# A nanobody against a bacterial polyketide cyclase

The target was a bacterial polyketide cyclase.

Target sequence: MTEPNGHHPLKSLAQSGSCQFTTRTPTIERQRTADEMPRSVHNVDQETLSATLSVAAPAAKVFAVLADPTSHSAIDGTGWIQKCVDLTPLTEVGQIFRMDMYHANHPNGDYKVVNKVDVLDPQRAIGWLTGHEKDDGQLEFGGWSWRYDLVPLGPSETEVTLTYDWSAVPRFRREHIQFPPFGPDHLTNSLHHLAELAG

Starting nanobody, numbered sequentially rather than by an antibody scheme: QVQLQESGGGLVQAGGSLRLSCTYSGQISDVDLAGWFRQAPGKERETVATIWIDDGSTQYADAVKGRFTISRDNAKDTVYLEMNSLKPEDTAVYYCASILFPAAPGGKVNWGQGTQVTVSS

Modelled complex:
């Protein structure tokens, strides 16, 4: 396994003496570190989670699948994404796309999300922020983001890294909602689904 | 842990009015969205009205628009449902709920215990 984080992650962000690498509970990484205490040894810890997979397809093809929001329910695979409300391909930062969702913990199961593209570098990266639309039309983003990074390894091979980053989620929400809200295999499963769609 | 208590249900004749209250044991400013839901016998629970706690904006089910009003009083940690022009079809157990960040998958929902509203013809 050649984790791109040969030294545990980080990322771009993490480094300081505050935060180090992952925690022991979750799995794709463990749940948060056992301590949520402020410590100088906690670098940017446990506010991001990544998985990487080599996909047997050119970067252009992988990117096209990701930029088609109608494909997202098949990538996710959990049954949460029911349908894409907006059918327009993703072509620019700031573009909004909406999904109808289902999760049993919502009052009637159904809920809606809004996504705003925050990274789009054709064939290299695409990512978005997730939130909801209030009844007066104002958008509020929750502080987590999804990002795919693509590195061509050859004409028909692309290394894809999927990153979930919840570093901007306000403290009171993190005290009451689990982040990440999904099980340890979700990122890897999504990458395998993407590989199937792009292949 | 937030707990919710409903009150104000009862029996009323068609055309009448009721006001339901839902009081939160914690601060209501700690939730993003509150709402009223109802379940009639033999039917699935349905949304009646919701309100965003920070700015007061609201959404209503079509069946109650123009007749019901949801509101909140953040100083009393209470959400209200004013129900006017009641119809027998409004007969149900009414539940209040609070939702912390609805866009999160499985966002946290807390439910009250329910209060019966019966509208007689």
């Amino acid at each position: 396994m050649t984790e791109p984080n040969g030294h545990h992650p980080l990322k771009s962000l993490a480094q300081s003496g505050s935060c180090q690498f992952t925690t022991r509970t979750p799995t794709i990484e463990r749940q948060r570190t056992a301590d949520e205490m402020p410590r100088s040894v906690h670098n940017v810890d446990q506010e991001t989670l990544s998985a990487t997979l080599s996909v047997a397809a050119p970067a252009a093809k992988v990117f096209a699948v990701l930029a088609d929001p109608t494909s997202h329910s098949a990538i996710d695979g959990t049954g949460w994404i029911q349908k894409c409300v907006d059918l327009t391909p993703l072509t620019e930062v700031g573009q909004i796309f909406r999904m109808d969702m289902y999760h049993a913990n919502h009052p009637n199961g159904d809920y809606k999300v809004v996504n705003k593209v925050d990274v789009l570098d054709p064939q290299r990266a695409i990512g978005w922020l997730t939130g909801h639309e209030k009844d007066d039309g104002q958008l509020e983003f929750g502080g987590w983001s999804w990002r795919y990074d693509l590195v061509p390894l050859g004409p028909s091979e692309t290394e894809v890294t999927l990153t979930y980053d919840w570093s901007a989620v306000p403290r009171f929400r993190r005290e009451h909602i689990q982040f990440p809200p999904f099980g340890p295999d979700h990122l890897t499963n999504s990458l395998h689904h993407l590989a199937e769609l792009a292949g | 842990q937030v707990q919710l208590q409903e009150s104000g249900g009862g029996l009323v004749q068609a055309g009448g009015s009721l006001r339901l209250s839902c009081t939160y044991s914690g601060q209501i400013s700690d939730v993003d969205l509150a709402g009223w839901f109802r379940q009639a016998p033999g039917k699935e629970r349905e949304t009646v009205a919701t309100i965003w706690i920070d700015d007061g904006s609201t959404q209503y089910a079509d069946a109650v628009k123009g007749r019901f009003t949801i509101s909140r009083d953040n100083a009393k940690d209470t959400v209200y449902l004013e129900m006017n022009s009641l119809k027998p079809e409004d007969t149900a157990v009414y539940y209040c709920a609070s939702i912390l960040f609805p866009a999160a998958p499985g966002g946290k929902v807390n439910w009250g215990q329910g209060t019966q509203v019966t509208v007689s013809s």

Every structure and every effect on binding described here was computed, not measured.

## The CDR3 loop

The first variant carried F101W. Binder F101 had nestled among target G131, H132, E140, F141, G142, W144 and R173. This binder underperformed the starting design in predicted binding. It could not be placed reliably on the target, so crowding by the larger ring remained only a possible explanation.

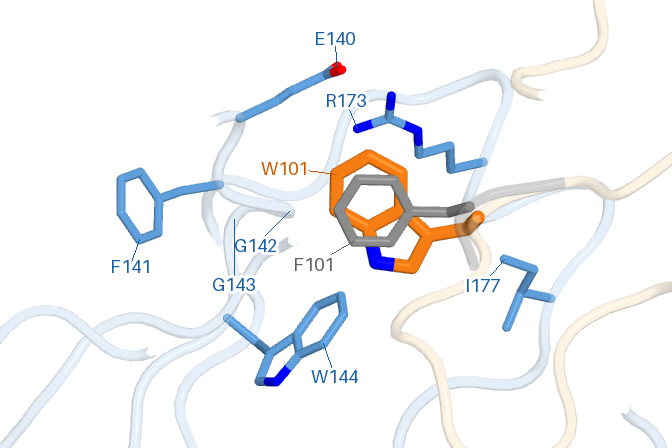
Binder F101W laid onto the earlier pose, with the old side chain gray, the new one orange, and target residues including F141, W144 and R173 blue. In every panel, a dashed line is a polar contact in that particular model; the discussion ignores those that don't recur across predictions.

A104G removed the binder methyl group that lay against target W144 and I177. Predicted engagement of the target waned. No dependable binding geometry emerged, but glycine may have cost a hydrophobic contact and loosened the loop.

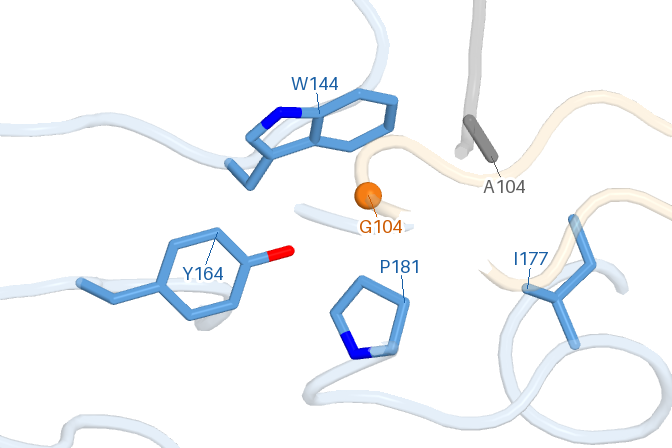
Binder A104G laid onto the earlier pose, near target W144, I177 and P181.

V109R put a long, charged side chain where the binder's valine had rested on target P107. The change worsened predicted binding. The new contacts were uncertain, although a compact nonpolar group plausibly suited the proline ring better.

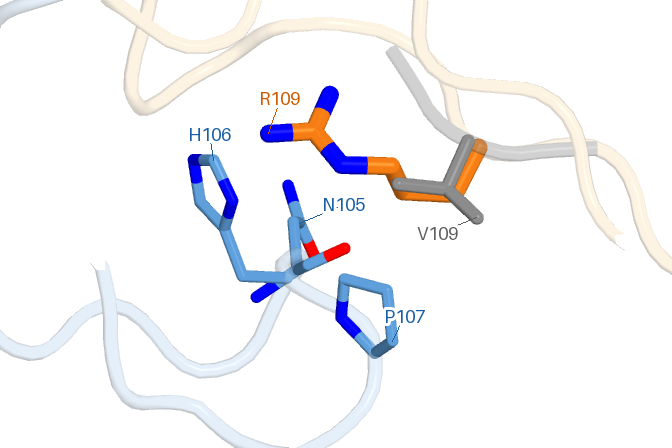
Binder V109R laid onto the earlier pose, near target N105, H106 and P107.

A104I enlarged the binder alanine that touched target W144 and I177. Incorporating it reduced predicted affinity, and the starting design remained the best so far. Again the binder's placement was unreliable. Isoleucine branches right beside the backbone, which the loop may have accommodated poorly.

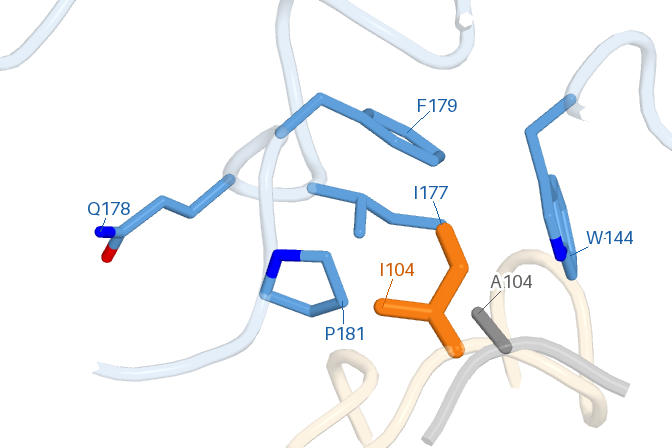
Binder A104I laid onto the earlier pose, near target W144, I177 and F179.

K108A shortened the binder lysine that leaned on target H176. This variant outperformed the starting design in modelled binding, and the change was carried forward. The alanine touched target I177. Elsewhere, binder D32 exchanged its salt bridge with target R173 for a hydrogen bond to target H132, binder Q59 gained a hydrogen bond to target D135, and binder A104 lost contact with target W144. Removing a long, positive side chain beside the target helix may have let the interface settle differently.

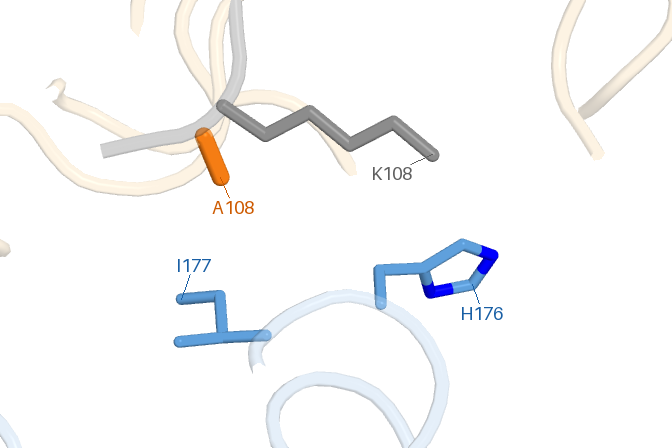
Binder K108A with target H176 and I177.

## CDR2 beside target D135

W52Y replaced a binder tryptophan that lay against target H132, K134 and D135 and made a hydrogen bond to the last of these. Computed engagement weakened relative to the K108A design. Tyrosine still touched target H132 and K134 but lost both interactions with D135, suggesting that its hydroxyl could not stand in for the indole NH.

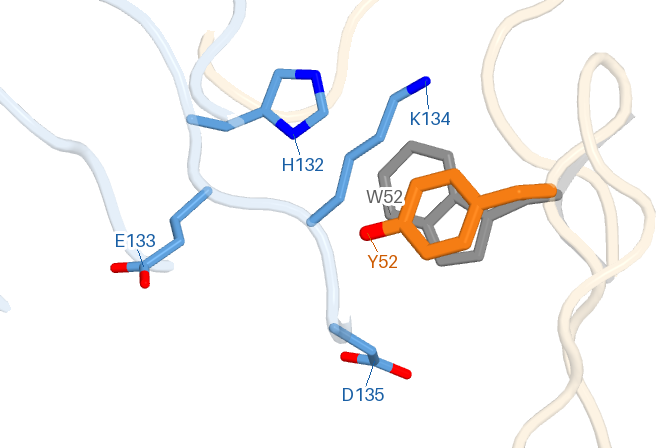
Binder W52Y with target H132, K134 and D135.

S57R lengthened a binder residue that had only grazed target D135. The change made predicted binding worse. Arginine reached target D136 and formed a salt bridge, so the contacts did not explain the result. Desolvating and ordering a flexible, charged side chain can cost more than an ion pair returns.

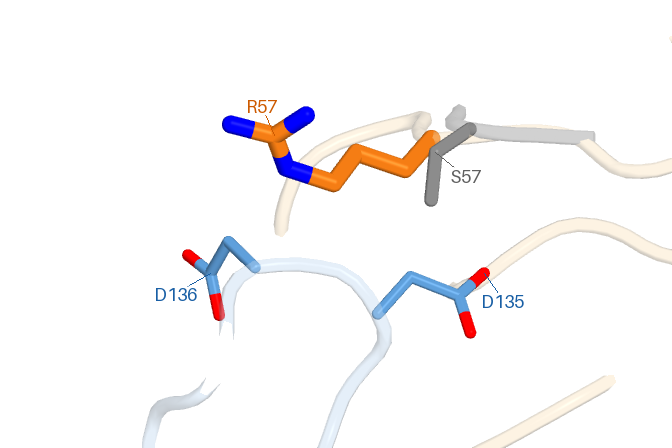
Binder S57R with target D135 and D136.

## The middle of CDR3

G106M added a side chain where the binder had brushed target H103, N105 and H106. Incorporating it left predicted affinity about the same, and glycine was retained. Methionine settled against target H103, a contact that apparently offered little net benefit.

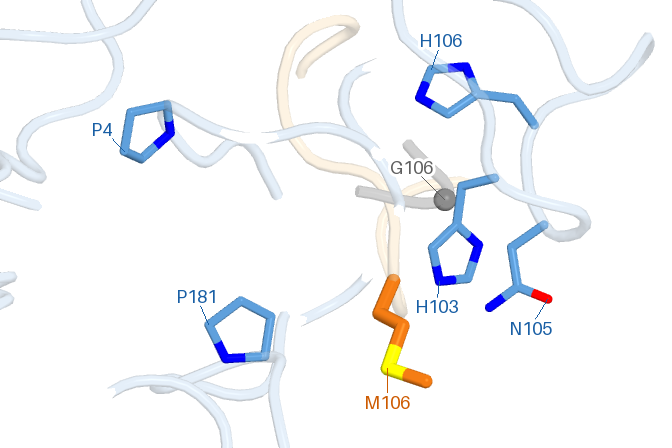
Binder G106M with target H103, N105 and H106.

P102L replaced the binder proline that touched target H132 and made a backbone hydrogen bond to target H106. This binder fell short of the best design so far in predicted binding. Leucine kept the H132 contact, but the binder shifted and the backbone bond disappeared, as did the hydrogen bond from binder W52 to target D135. Proline's rigidity may have helped position its neighbours.

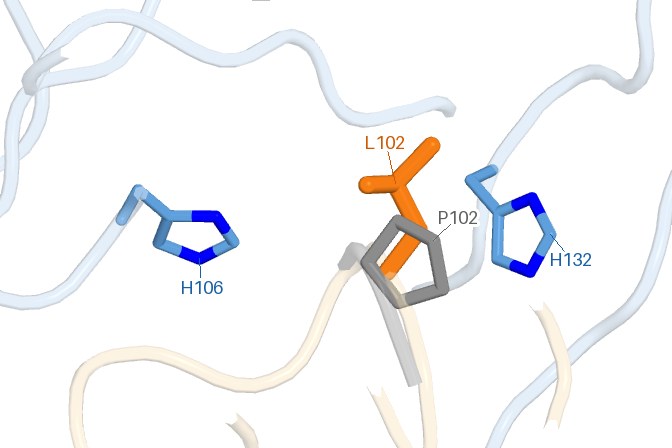
Binder P102L with target H106 and H132.

P102F put an aromatic ring in place of the same binder proline, beside target H106 and H132. Modelled engagement declined. Phenylalanine preserved both interactions and also reached target Y111, yet binder W52 again lost its hydrogen bond to target D135. That loss, common to both replacements, was a likelier cause than the backbone bond.

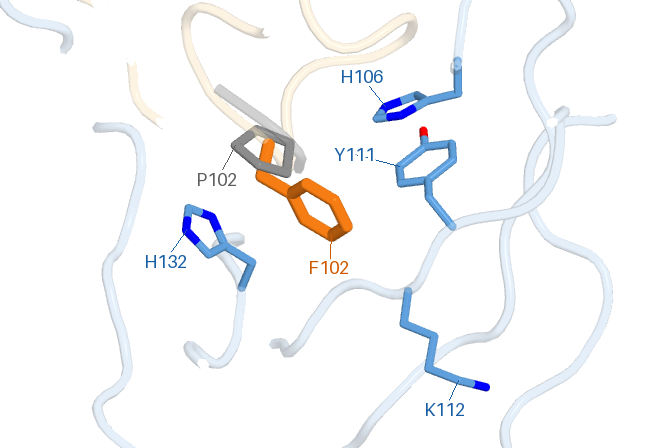
Binder P102F with target H106, Y111 and H132.

A104L changed a binder alanine that, in the K108A design, made a backbone hydrogen bond to target H106. Predicted binding improved, and the design carrying K108A and A104L became the best so far. Leucine fitted against target W144, R173, I177 and F179, while the backbone of binder G106 gained a hydrogen bond to target Y111. Binder F101, P102 and A108 gave up their interactions with target G131, H106 and I177, respectively.

Filling this largely hydrophobic patch probably outweighed those losses. Leucine branches farther from the backbone than isoleucine, which might explain their different outcomes, although isoleucine had been tested without K108A.

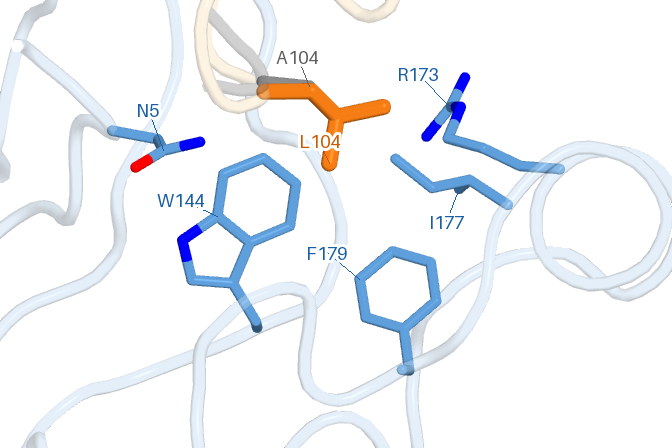
Binder A104L with target W144, R173, I177 and F179.

## The surface around target H132, K134 and E140

W52Q substituted an amide for the binder ring that covered target H132 and K134 and donated a hydrogen bond to target D135. Incorporating it sharply reduced predicted affinity. Glutamine kept the hydrogen bond but lost the packing, and binder D32, D55 and Q59 lost interactions with target H132, K134 and D135, respectively. The broad ring seemed to support the surrounding polar network.

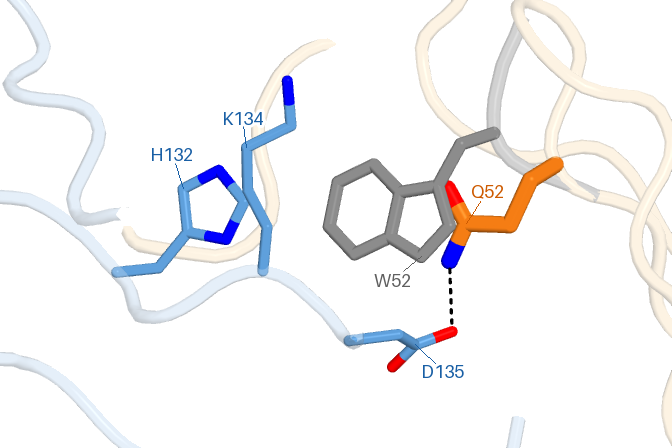
Binder W52Q with target H132, K134 and D135.

D54Y removed a binder charge that paired with target K134 but also sat near the negative target E140. This variant fell far behind the best design so far in computed binding. Tyrosine touched target K134, but that lysine lost its salt bridges to both binder positions 54 and 55. Hydrogen bonds from binder D32 and G106 also vanished. The charge pairing was probably worth more than any relief from repulsion.

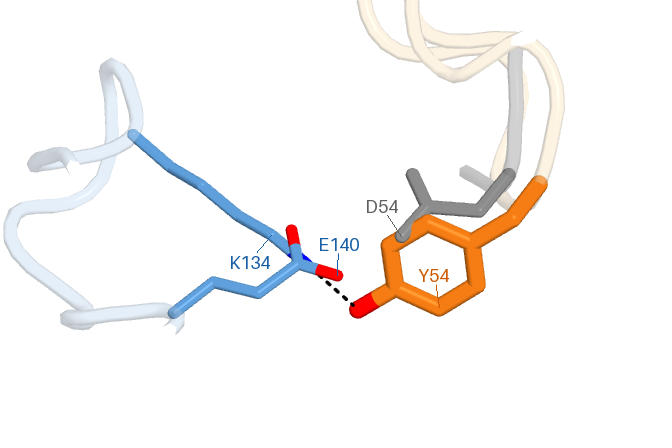
Binder D54Y with target K134 and E140.

D32V, in CDR1, replaced another binder aspartate near target E140, this one hydrogen-bonded to target H132. Predicted engagement dropped steeply. Valine lost the bond and scarcely reached target E140, while binder L100, A103 and P105 lost contact with target R173, V113 and P181, respectively. New hydrogen bonds from binder Q27 and P102 did not compensate, suggesting that the aspartate had helped align the wider interface.

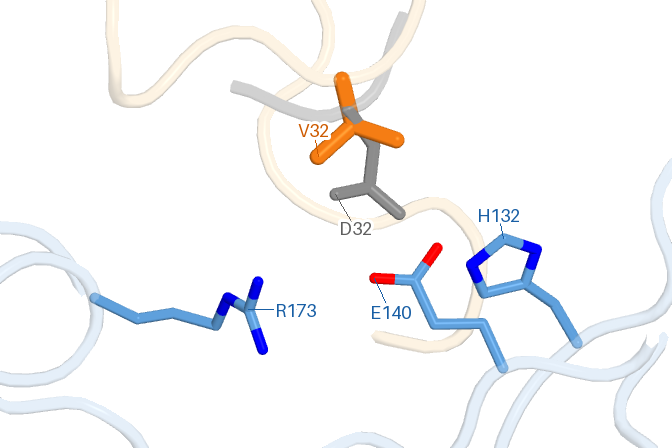
Binder D32V with target H132, E140 and R173.

F101W was then tried alongside K108A and A104L, where the binder phenylalanine touched target H132, E140, F141, G142, W144 and R173. The change greatly worsened predicted binding. Tryptophan stayed on target W144 and R173 but left the others for V169, I177 and F179, and binder D32 and G106 lost their hydrogen bonds. The larger ring apparently did not fit the original site and encroached on the patch used by binder L104.

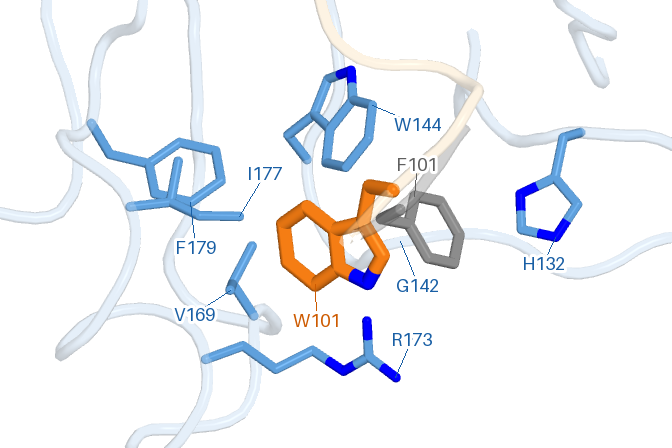
Binder F101W with target H132, W144, V169, R173, I177 and F179.

W52F kept an aromatic binder ring beside target H132 and K134 but removed the NH that bonded to target D135. Incorporating it lowered predicted affinity by a wide margin. The packing survived and the hydrogen bond did not, while binder V109 and W111 gained hydrogen bonds to target N105. Together with the tyrosine and glutamine variants, this suggested that position 52 needed both a broad ring and a well-placed donor.

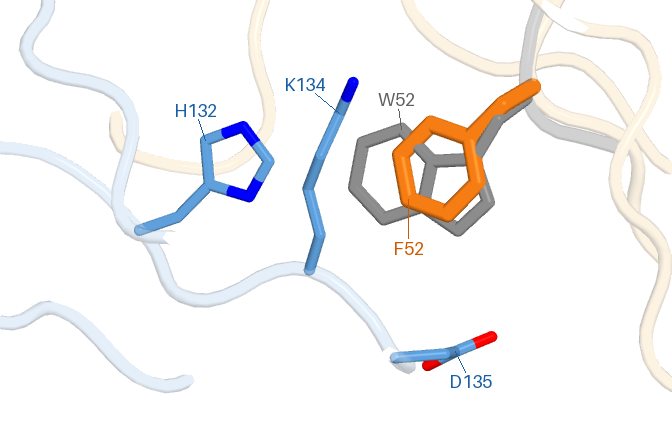
Binder W52F with target H132, K134 and D135.

## The interface as a whole

The best design overall carried A104L and K108A. It was predicted to bind far better than the starting design, with moderate confidence in the modelled interface.

Final sequence: QVQLQESGGGLVQAGGSLRLSCTYSGQISDVDLAGWFRQAPGKERETVATIWIDDGSTQYADAVKGRFTISRDNAKDTVYLEMNSLKPEDTAVYYCASILFPALPGGAVNWGQGTQVTVSS

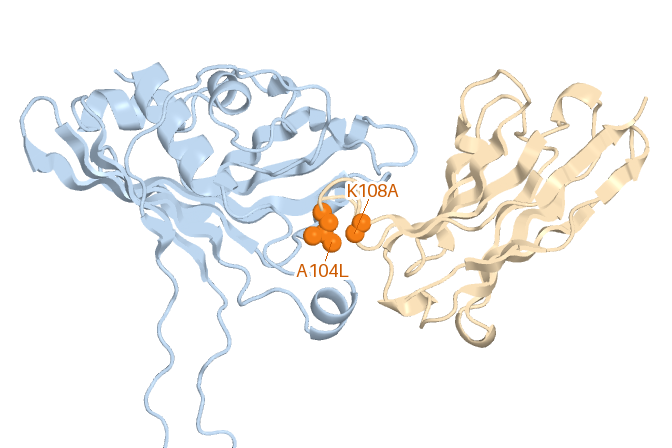
The final complex, with the target pale blue, the binder pale orange, and the changed binder side chains L104 and A108 as orange spheres.

The predictions favored a hydrophobic CDR3 with closely matched shapes. Phenylalanine at binder position 101 suited the site lined by target H132, F141 and W144, leucine at binder 104 covered the neighbouring patch at target I177 and F179, and a small alanine at binder 108 was preferred to lysine. Binder position 102 did best with its rigid proline, and 109 with a compact valine against target P107.

Around this core, the predictions favored keeping the polar network intact: binder W52 for packing and its hydrogen bond to target D135, binder D54 (alongside the untested D55) for pairing with target K134, and binder D32 for its bond to target H132. They argued against replacing D32 or D54 with greasier residues merely because target E140 was near, and against tryptophan at binder 101, bulky residues at 102 and arginine at 57 or 109. Glycine and isoleucine at 104 were also disfavored, at least in the starting design.